# A nanobody against the helical surface of an aphid chromobox protein

This site on Chromobox protein 3-like, from Aphis, mixes oily side chains with charged ones. A binder has to cover the nonpolar part, which lies mostly on helices, without burying the neighboring charges away from water or a partner.

Target sequence, possibly a single domain: MGNRKKYIFDPHKDPFINGYKCGLRPRAILAVVKIRGSRYCIMKWKGTEDASFVKYTFARDKFPVIVIKFYEQLAIQLQRE

Starting nanobody: QVKLQESGGGLVQPGGSLRLSCASSVPLDDFFFFGWYRQAPGKQRELVAGIISERNTGYADSVKGRFTISRDDAKNTVFLQMNSLTTEDTAVYYCNAISEYDGISSSYWGQGTQVTVSS

Computed backbone of the complex, before any changes:
């Protein structure tokens, strides 16, 4: 069996390290961006000030409430008359 | 031009139910997010329910278990089923959708539908 080992969360070494797989829980999405044709969340994690990139589809499926909160705030910020 | 039109609001007694509809002039797949917001007099507009896909929904704590957001892609319509209404639910309810194209996000709002819960 593949090990259940939690990796050390070090986004300075790997900016695409998935904090959830390191045992962290998401705090908030700071932005959704495209990188080489794929959509990523810039995810802030509980217990650290560091953020990392997480695939949008992973965040959408695993943390729908966090993604919804991001779009809630975005809708208000984009409100233009 | 994208248009969102809310309907289904009205006057209802406490404990009653209403179903709001938000009809879109374009297919729902054009959007990444739909939200139902409400705004009571003198208060800020707040999200009550959001949907990013048929299975990925979220609710404000004050409505959880009472309200259900859903979508019908064939009808280009998003719904809000509101059960066990109280006077605290009295507000104008707004539908919102967010699209993204070439890295640019756009937000669309309906004109709102009044929900009044009163004895």
């Amino acid at each position: 069996m593949g090990n259940r080992k939690k990796y050390i969360f070090d986004p300075h070494k790997d900016p695409f390290i998935n904090g959830y797989k390191c045992g962290l829980r998401p705090r908030a999405i700071l932005a959704v961006v495209k990188i080489r044709g794929s959509r990523y969340c810039i995810m802030k994690w509980k217990g650290t000030e560091d953020a990392s990139f997480v695939k949008y589809t992973f965040a959408r499926d695993k943390f729908p409430v966090i993604v919804i909160k991001f779009y809630e705030q975005l809708a208000i910020q984009l409100q233009r008359e | 031009q994208v248009k969102l039109q809310e309907s289904g609001g009205g006057l209802v007694q406490p404990g009653g139910s209403l179903r709001l509809s938000c009809a879109s002039s374009v297919p729902l797949d054009d959007f990444f997010f739909f939200g139902w917001y409400r705004q009571a007099p003198g208060k800020q507009r707040e999200l009550v329910a959001g949907i990013i896909s048929e299975r990925n929904t979220g609710y404000a704590d004050s409505v959880k278990g009472r309200f259900t957001i859903s979508r019908d892609d064939a009808k280009n319509t998003v719904f809000l089923q509101m059960n066990s209404l109280t006077t605290e639910d009295t507000a104008v309810y707004y539908c919102n959708a967010i699209s993204e194209y070439d890295g640019i996000s756009s937000s669309y709002w309906g004109q709102g539908t009044q929900v009044t819960v009163s004895s």

The structures and binding effects here are computed predictions and may be mistaken. Residues are numbered sequentially along each chain, without an antibody numbering scheme. Every substitution is in the binder, and each step is compared with the parent, the best design up to that point.

## CDR1 and the R39 edge of the target

Step 1 makes E100→L in CDR3, which is predicted to weaken binding sharply. In the parent, E100 forms a salt bridge with the target's R39. Leucine has no charge to offer, and the variant cannot be placed reliably on the target. This suggests that the ion pair helps anchor the binder.

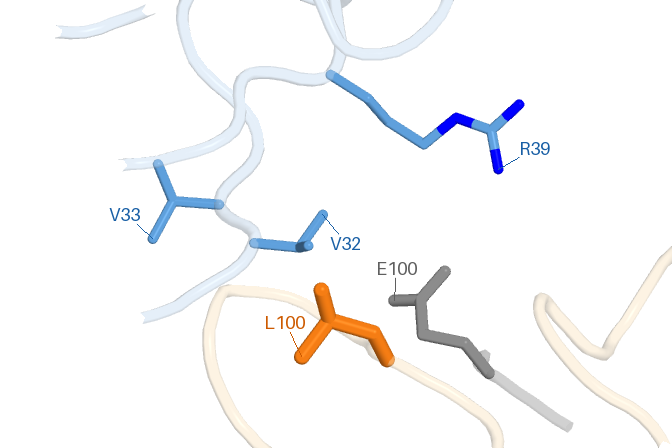
E100→L near target V32, V33 and R39, with the old side chain in gray, the new one in orange and target residues in blue. Dashes in these pictures mark polar contacts in a single prediction; the text follows the consensus of the predictions, so the two can differ.

Step 2 pairs F32→Y with F33→Y in CDR1 and is expected to help. The rings keep their partners: position 32 lies against target R39 and Y71, and position 33 against I68 and Y71. Binder N56 gains contact with target R60, while framework Y37 loses its hydrogen bond to the backbone of target E72. These shifts do not clearly explain the gain. Both tyrosines enter the parent.

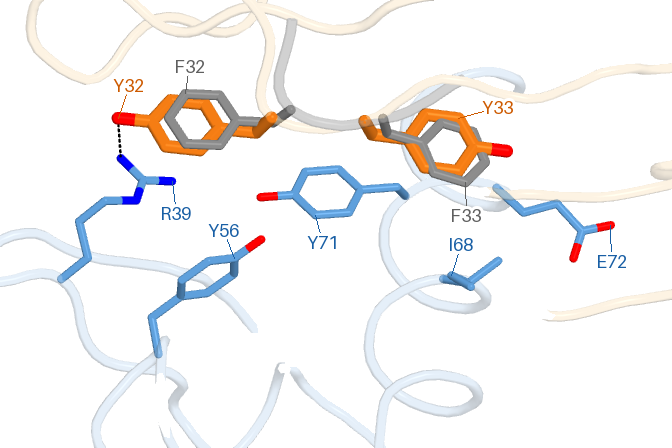
F32→Y and F33→Y beside target R39, I68 and Y71.

Step 3 combines G58→K in CDR2 with E100→Y, and is expected to hurt badly. No dependable binding pose emerges. G58 only grazes target I68, so lysine adds bulk there, but removing the salt bridge to target R39 could be enough by itself, as in step 1. The parent stands.

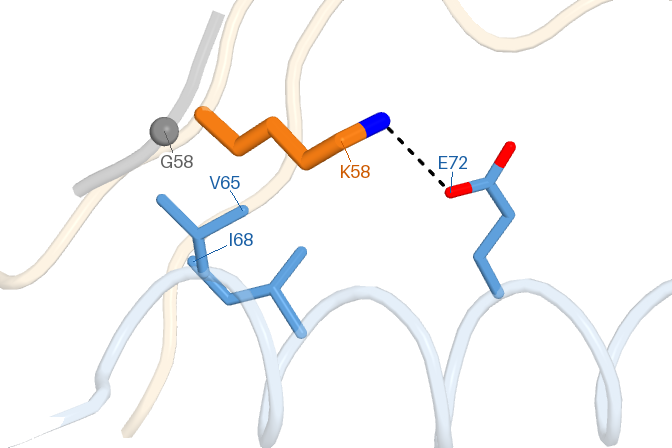
G58→K near target V65, I68 and E72.

With Y32→L and N96→V, step 4 is predicted to strengthen binding, and both are kept. L32 still meets target R39 and Y71, so those contacts do not require a ring. In CDR3, V96 rests on target A75, which asparagine hardly reached. Binder Y33 now touches target E72, and binder Y37 regains its hydrogen bond and meets A75, while CDR2 loses some contact with target R60 and P64. This step cannot separate the two substitutions.

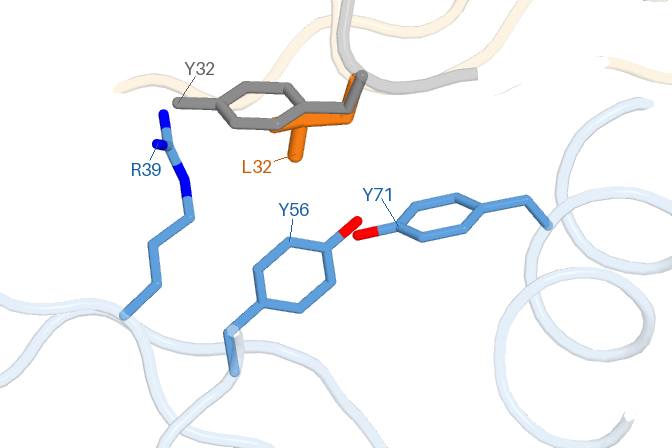
Y32→L among target R39, Y56 and Y71.

Step 5 tries D30→R in CDR1, which is expected to hurt and is dropped. Neither side chain makes lasting contact with the target. Binder Y33 slips off target I68 and E72, and binder Y37 off A75, although binder I52 recovers target P64. Any effect of the charge reversal is probably indirect.

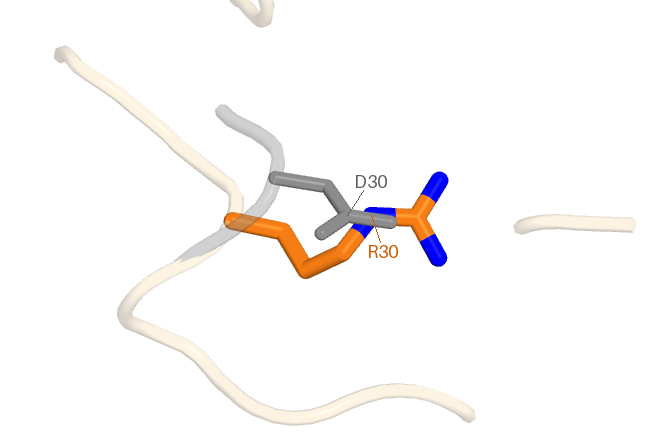
D30→R, with no target residue close enough to be drawn.

## CDR2 and the surface around target I68

Step 6 brings together D30→R, I52→V, S105→P and S107→A, and the set is expected to help. In CDR2, I52 lay against target V67, I68 and Y71. The shorter valine meets R60 and I68, and binder N56 gains a hydrogen bond to target D61. In CDR3, P105 settles onto target L74 and L78, which serine only brushed, and A107 keeps the contact with L78.

Nonpolar side chains plausibly suit those leucines better than serines do. R30 still has no steady partner and was unfavorable alone, so it may simply be a passenger. All four go forward.

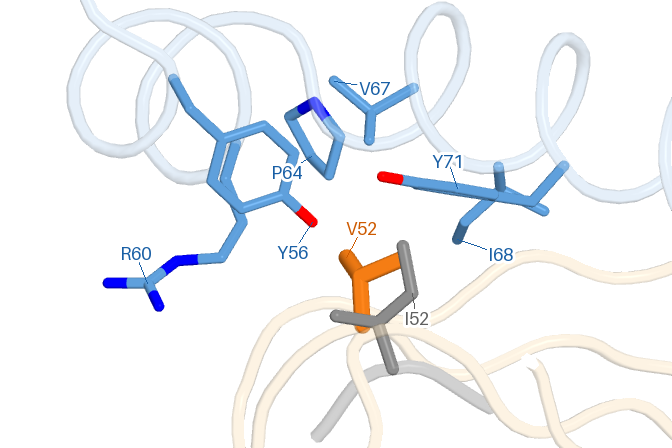
I52→V near target R60, P64, V67, I68 and Y71.

Step 7 introduces L32→F, G50→K, V52→F and I98→F, for a steep predicted weakening of binding. The complex no longer has a credible arrangement. In the parent, binder G50 and V52 sit by target I68, and binder I98 covers target Y71, L74 and A75. Every replacement is larger, so crowding is plausible, though no single one can be blamed.

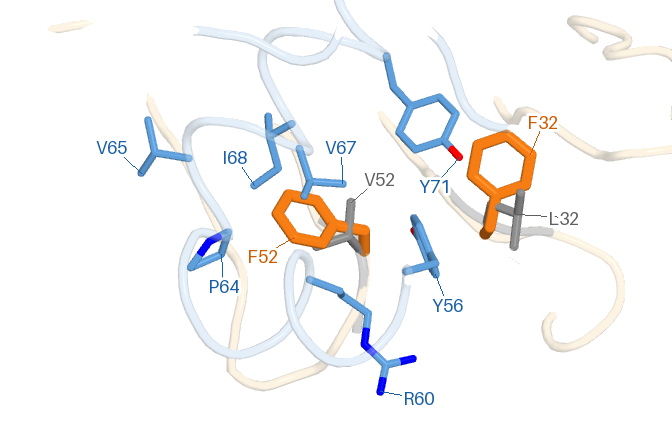
V52→F and L32→F laid onto the parent's pose, near target Y56, R60, I68 and Y71.

In step 8, L32→H, Y33→F, V52→L and G58→A are expected to hurt considerably. L52 extends to target V67 and Y71, and A58 rests on V65 and I68. However, H32 loses target R39, F33 loses I68, and binder N56 no longer hydrogen bonds to target D61. The extra packing in CDR2 does not appear to offset what is disturbed.

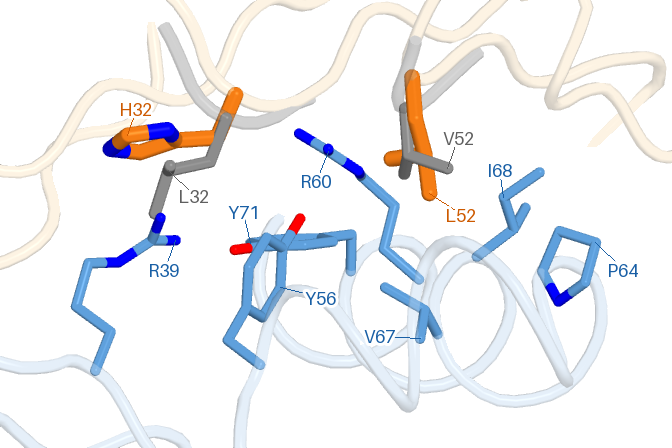
V52→L and L32→H with target R39, R60, V67, I68 and Y71.

Step 9 makes L32→F and V52→Y, and binding is predicted to weaken greatly. The parent's contacts at these positions, with target R39, Y71, R60 and I68, give way to an uncertain pose. Phenylalanine at 32 fitted in the starting design, so the ring at 52 is the stronger suspect, although it is not tested alone.

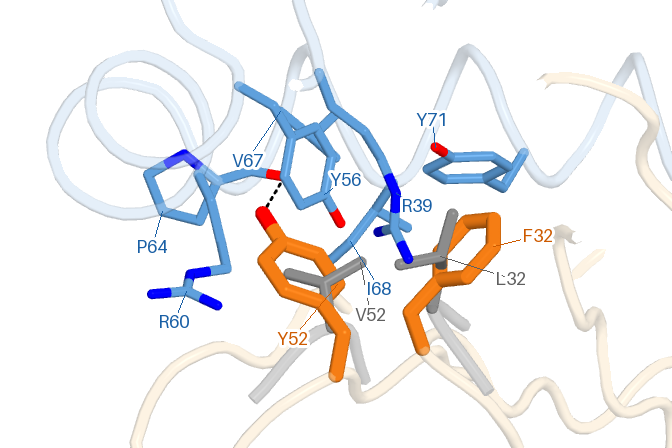
V52→Y and L32→F near target R39, R60, I68 and Y71.

Step 10 applies L32→I, V52→G, G58→R and S106→D, which together are expected to hurt. R58 forms a salt bridge with target E72 but also approaches the positive K69, and binder E54 pairs with target R60. Meanwhile, I32 loses target R39, G52 scarcely reaches I68, and the hydrogen bond to target D61 disappears. D106, like the serine before it, only skims target L78. The new ion pairs seem insufficient to cover these costs.

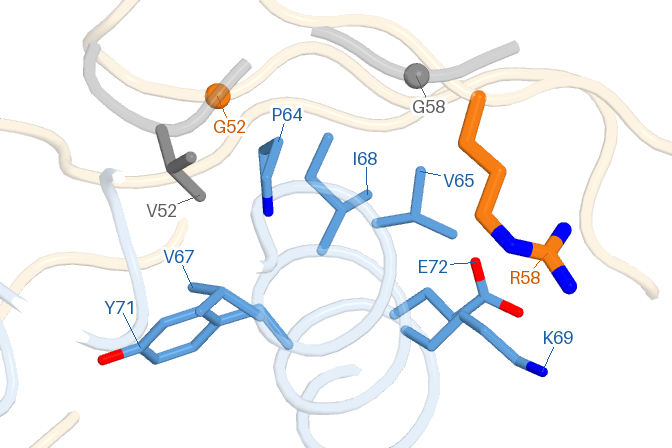
G58→R and V52→G near target I68, K69 and E72.

Step 11 makes Y33→F, T57→G, G58→P and I98→G, and a large weakening of binding is predicted. No trustworthy pose remains. Glycine at 98 removes the side chain that covered target Y71, L74 and A75, while the changes at 57 and 58 could reshape the backbone beside target I68. Either might account for the result, and the parent stays.

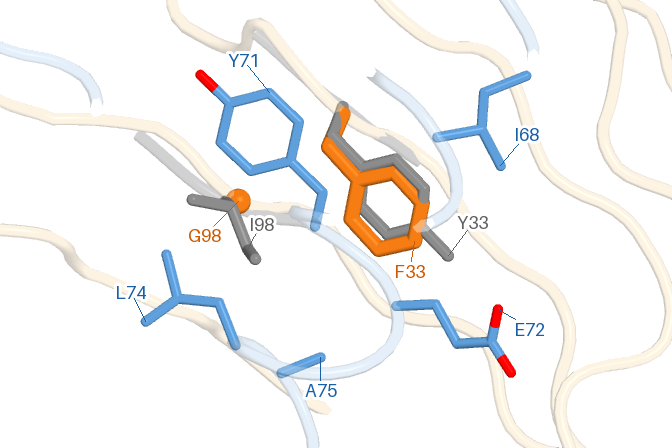
Y33→F and I98→G laid onto the parent's pose, by target I68, Y71, L74 and A75.

Step 12 tests G58→A alone, with little expected effect on binding. The added methyl group touches target V65 and I68, where glycine made only glancing contact with I68. There appears to be room for it but no clear benefit, so G58 remains.

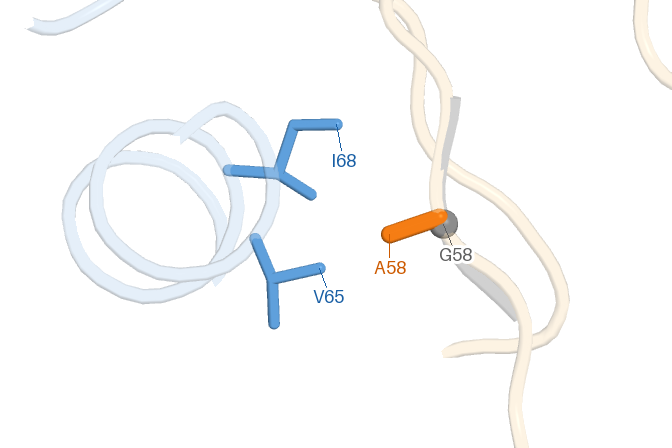
G58→A beside target V65 and I68.

## The surface around target Y71 and A75

For step 13, Y33→F with G58→A, predicted binding is essentially unchanged. F33 holds target I68 and Y71 as tyrosine does, A58 again meets V65 and I68, and binder Y37 picks up target A75. Since G58→A alone is neutral, the hydroxyl at 33 seems dispensable here. Neither substitution is adopted.

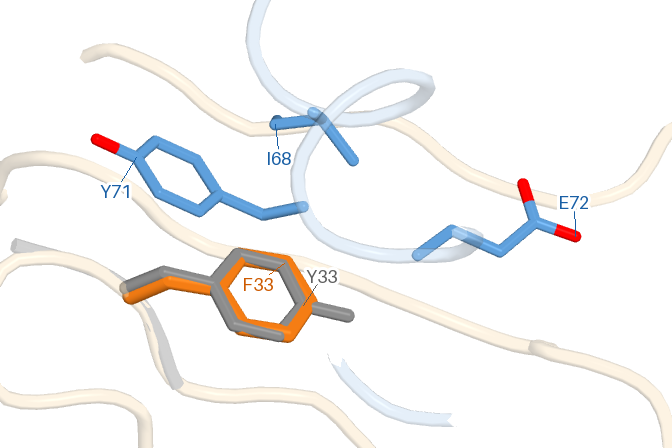
Y33→F next to target I68, Y71 and E72.

Step 14 makes V96→N, restoring the starting residue, and is predicted to strengthen binding. Asparagine largely gives up valine's contact with target A75, and binder Y37 loses its hold on target E72 and I76. The contacts do not explain the improvement. The result does hint that L32, more than V96, drove step 4, although the surrounding sequence has changed since then. N96 joins the parent.

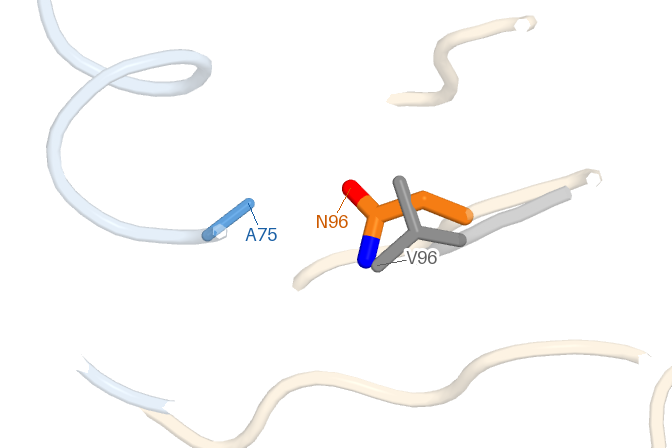
V96→N beside target A75.

Step 15 combines L32→F, Y33→W, P105→R and A107→G, and is expected to hurt severely. The larger rings reach further, F32 to target Y56 and W33 to target E72, and R105 hydrogen bonds to the backbone of target V32. Yet R105 leaves target L78, G107 hardly touches it, binder I98 loses target Y71, and binder N56 loses its bond to D61. Uncovering this nonpolar surface may cost more than the new contacts return.

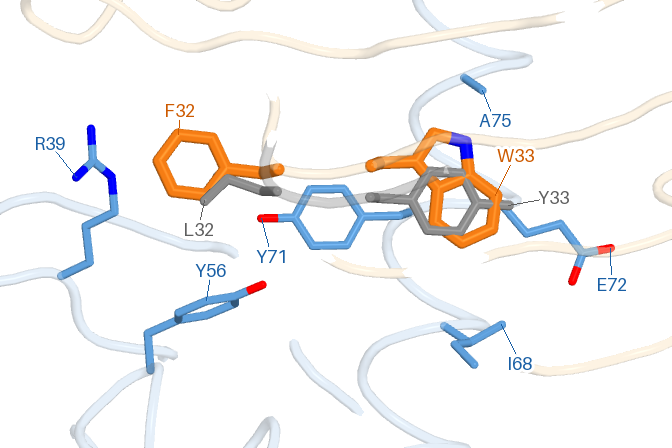
Y33→W and L32→F among target R39, Y56, I68, Y71 and E72.

Y33→R and P105→R, in step 16, are predicted to weaken binding drastically. No convincing complex is found. The parent's Y33 covers target I68 and Y71, and its P105 covers target L74 and L78. Both substitutions put a charge against largely nonpolar surface, a likely penalty because the charged group must give up some of its water.

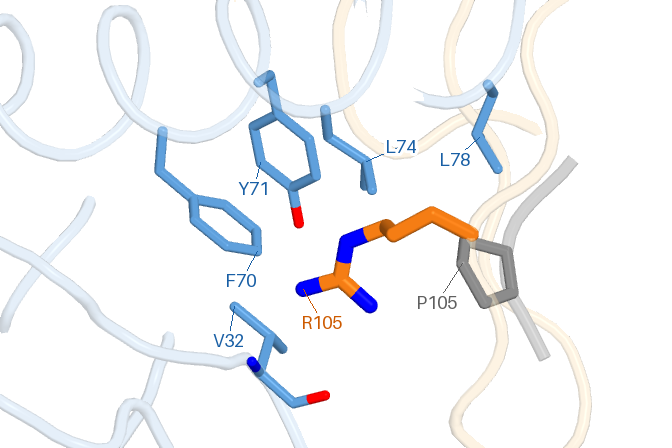
P105→R laid onto the parent's pose, near target V32, Y71, L74 and L78.

Step 17 pairs L32→H with Y33→F, which is expected to hurt a great deal. F33 retains target I68 and Y71, and binder V52 gains Y71, but H32 keeps only Y71 and loses target R39. Because Y33→F was tolerated in step 13, histidine is the likely cause, consistent with step 8. Its small, polar ring may fit poorly between the target's arginine and tyrosine.

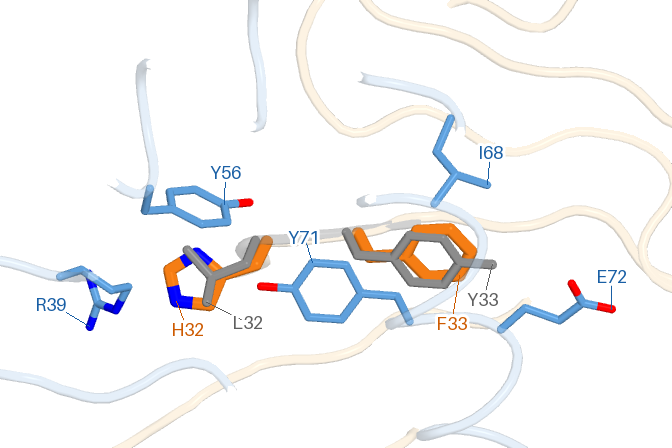
Y33→F and L32→H near target R39, I68 and Y71.

## CDR2 beside target I68 and R60

Step 18 makes G50→I, and the predicted weakening of binding is large. Glycine lies just within reach of target I68, and with isoleucine the binder has no well-defined pose. The variant with lysine here, in step 7, also lost its pose, which suggests there is little room for a bulky side chain of either kind.

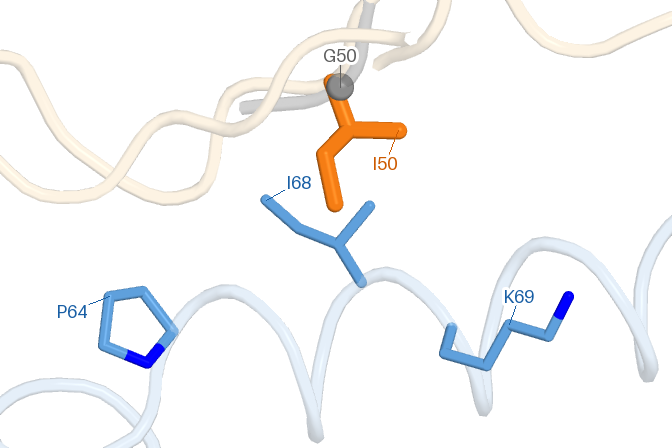
G50→I laid onto the parent's pose, near target P64, I68 and K69.

S53→K, in step 19, is expected to hurt. Serine sits against target R60, and lysine keeps that contact while bringing a second positive charge close to it. Binder N56 also loses its hydrogen bond to target D61. Repulsion is a reasonable explanation, and S53 stays.

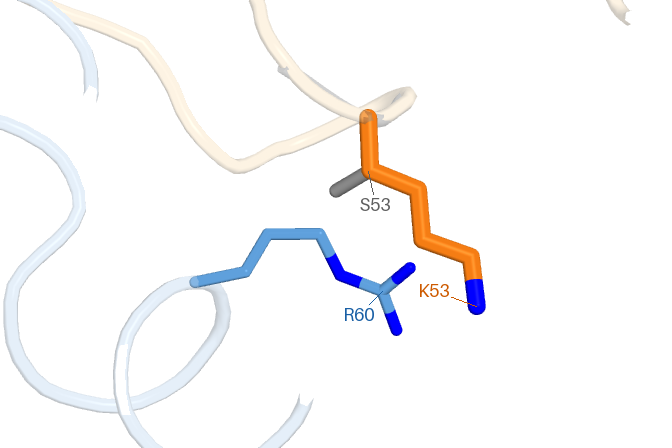
S53→K beside target R60.

## What this target wants from a binder

The best design is the one from step 14, predicted to bind far more strongly than the start and modelled with a confident interface. It carries D30→R, F32→L, F33→Y, I52→V, S105→P and S107→A.

Final nanobody: QVKLQESGGGLVQPGGSLRLSCASSVPLDRFLYFGWYRQAPGKQRELVAGIVSERNTGYADSVKGRFTISRDDAKNTVFLQMNSLTTEDTAVYYCNAISEYDGIPSAYWGQGTQVTVSS

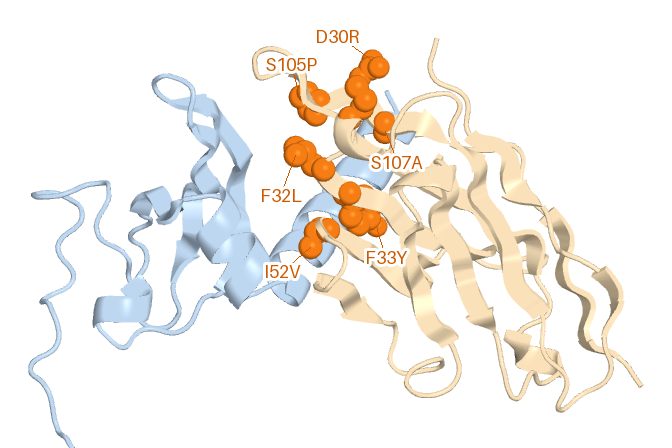
The whole final complex, with the target in pale blue, the binder in pale orange and side chains that differ from the start as orange spheres.

The predictions favor a closely fitted nonpolar center. Binder L32 and a tyrosine or phenylalanine at 33 cover target R39, I68 and Y71, while binder I98 spans Y71, L74 and A75. Compact nonpolar residues appear to suit position 52, against target I68, and positions 105 and 107, against the target's leucines, though these were only changed in groups. Framework L47 and W109 add contact with target E72, A75 and Q79.

At the edges, the predictions favor keeping binder E100 paired with target R39, and a small uncharged residue at 53 beside target R60. Binder N56 hydrogen bonds to target D61 in the best design, and several poorer variants lose that bond. Glycine is preferred at 50, glycine or alanine serves at 58, and asparagine does better than valine at 96.

The predictions argue against bulk at 50, histidine at 32 and positive charge at 53. Less certainly, they also disfavor rings at 52 and arginine at 33 or 105. Added contacts alone are a poor guide here, since several variants gain them and are still predicted to bind more weakly.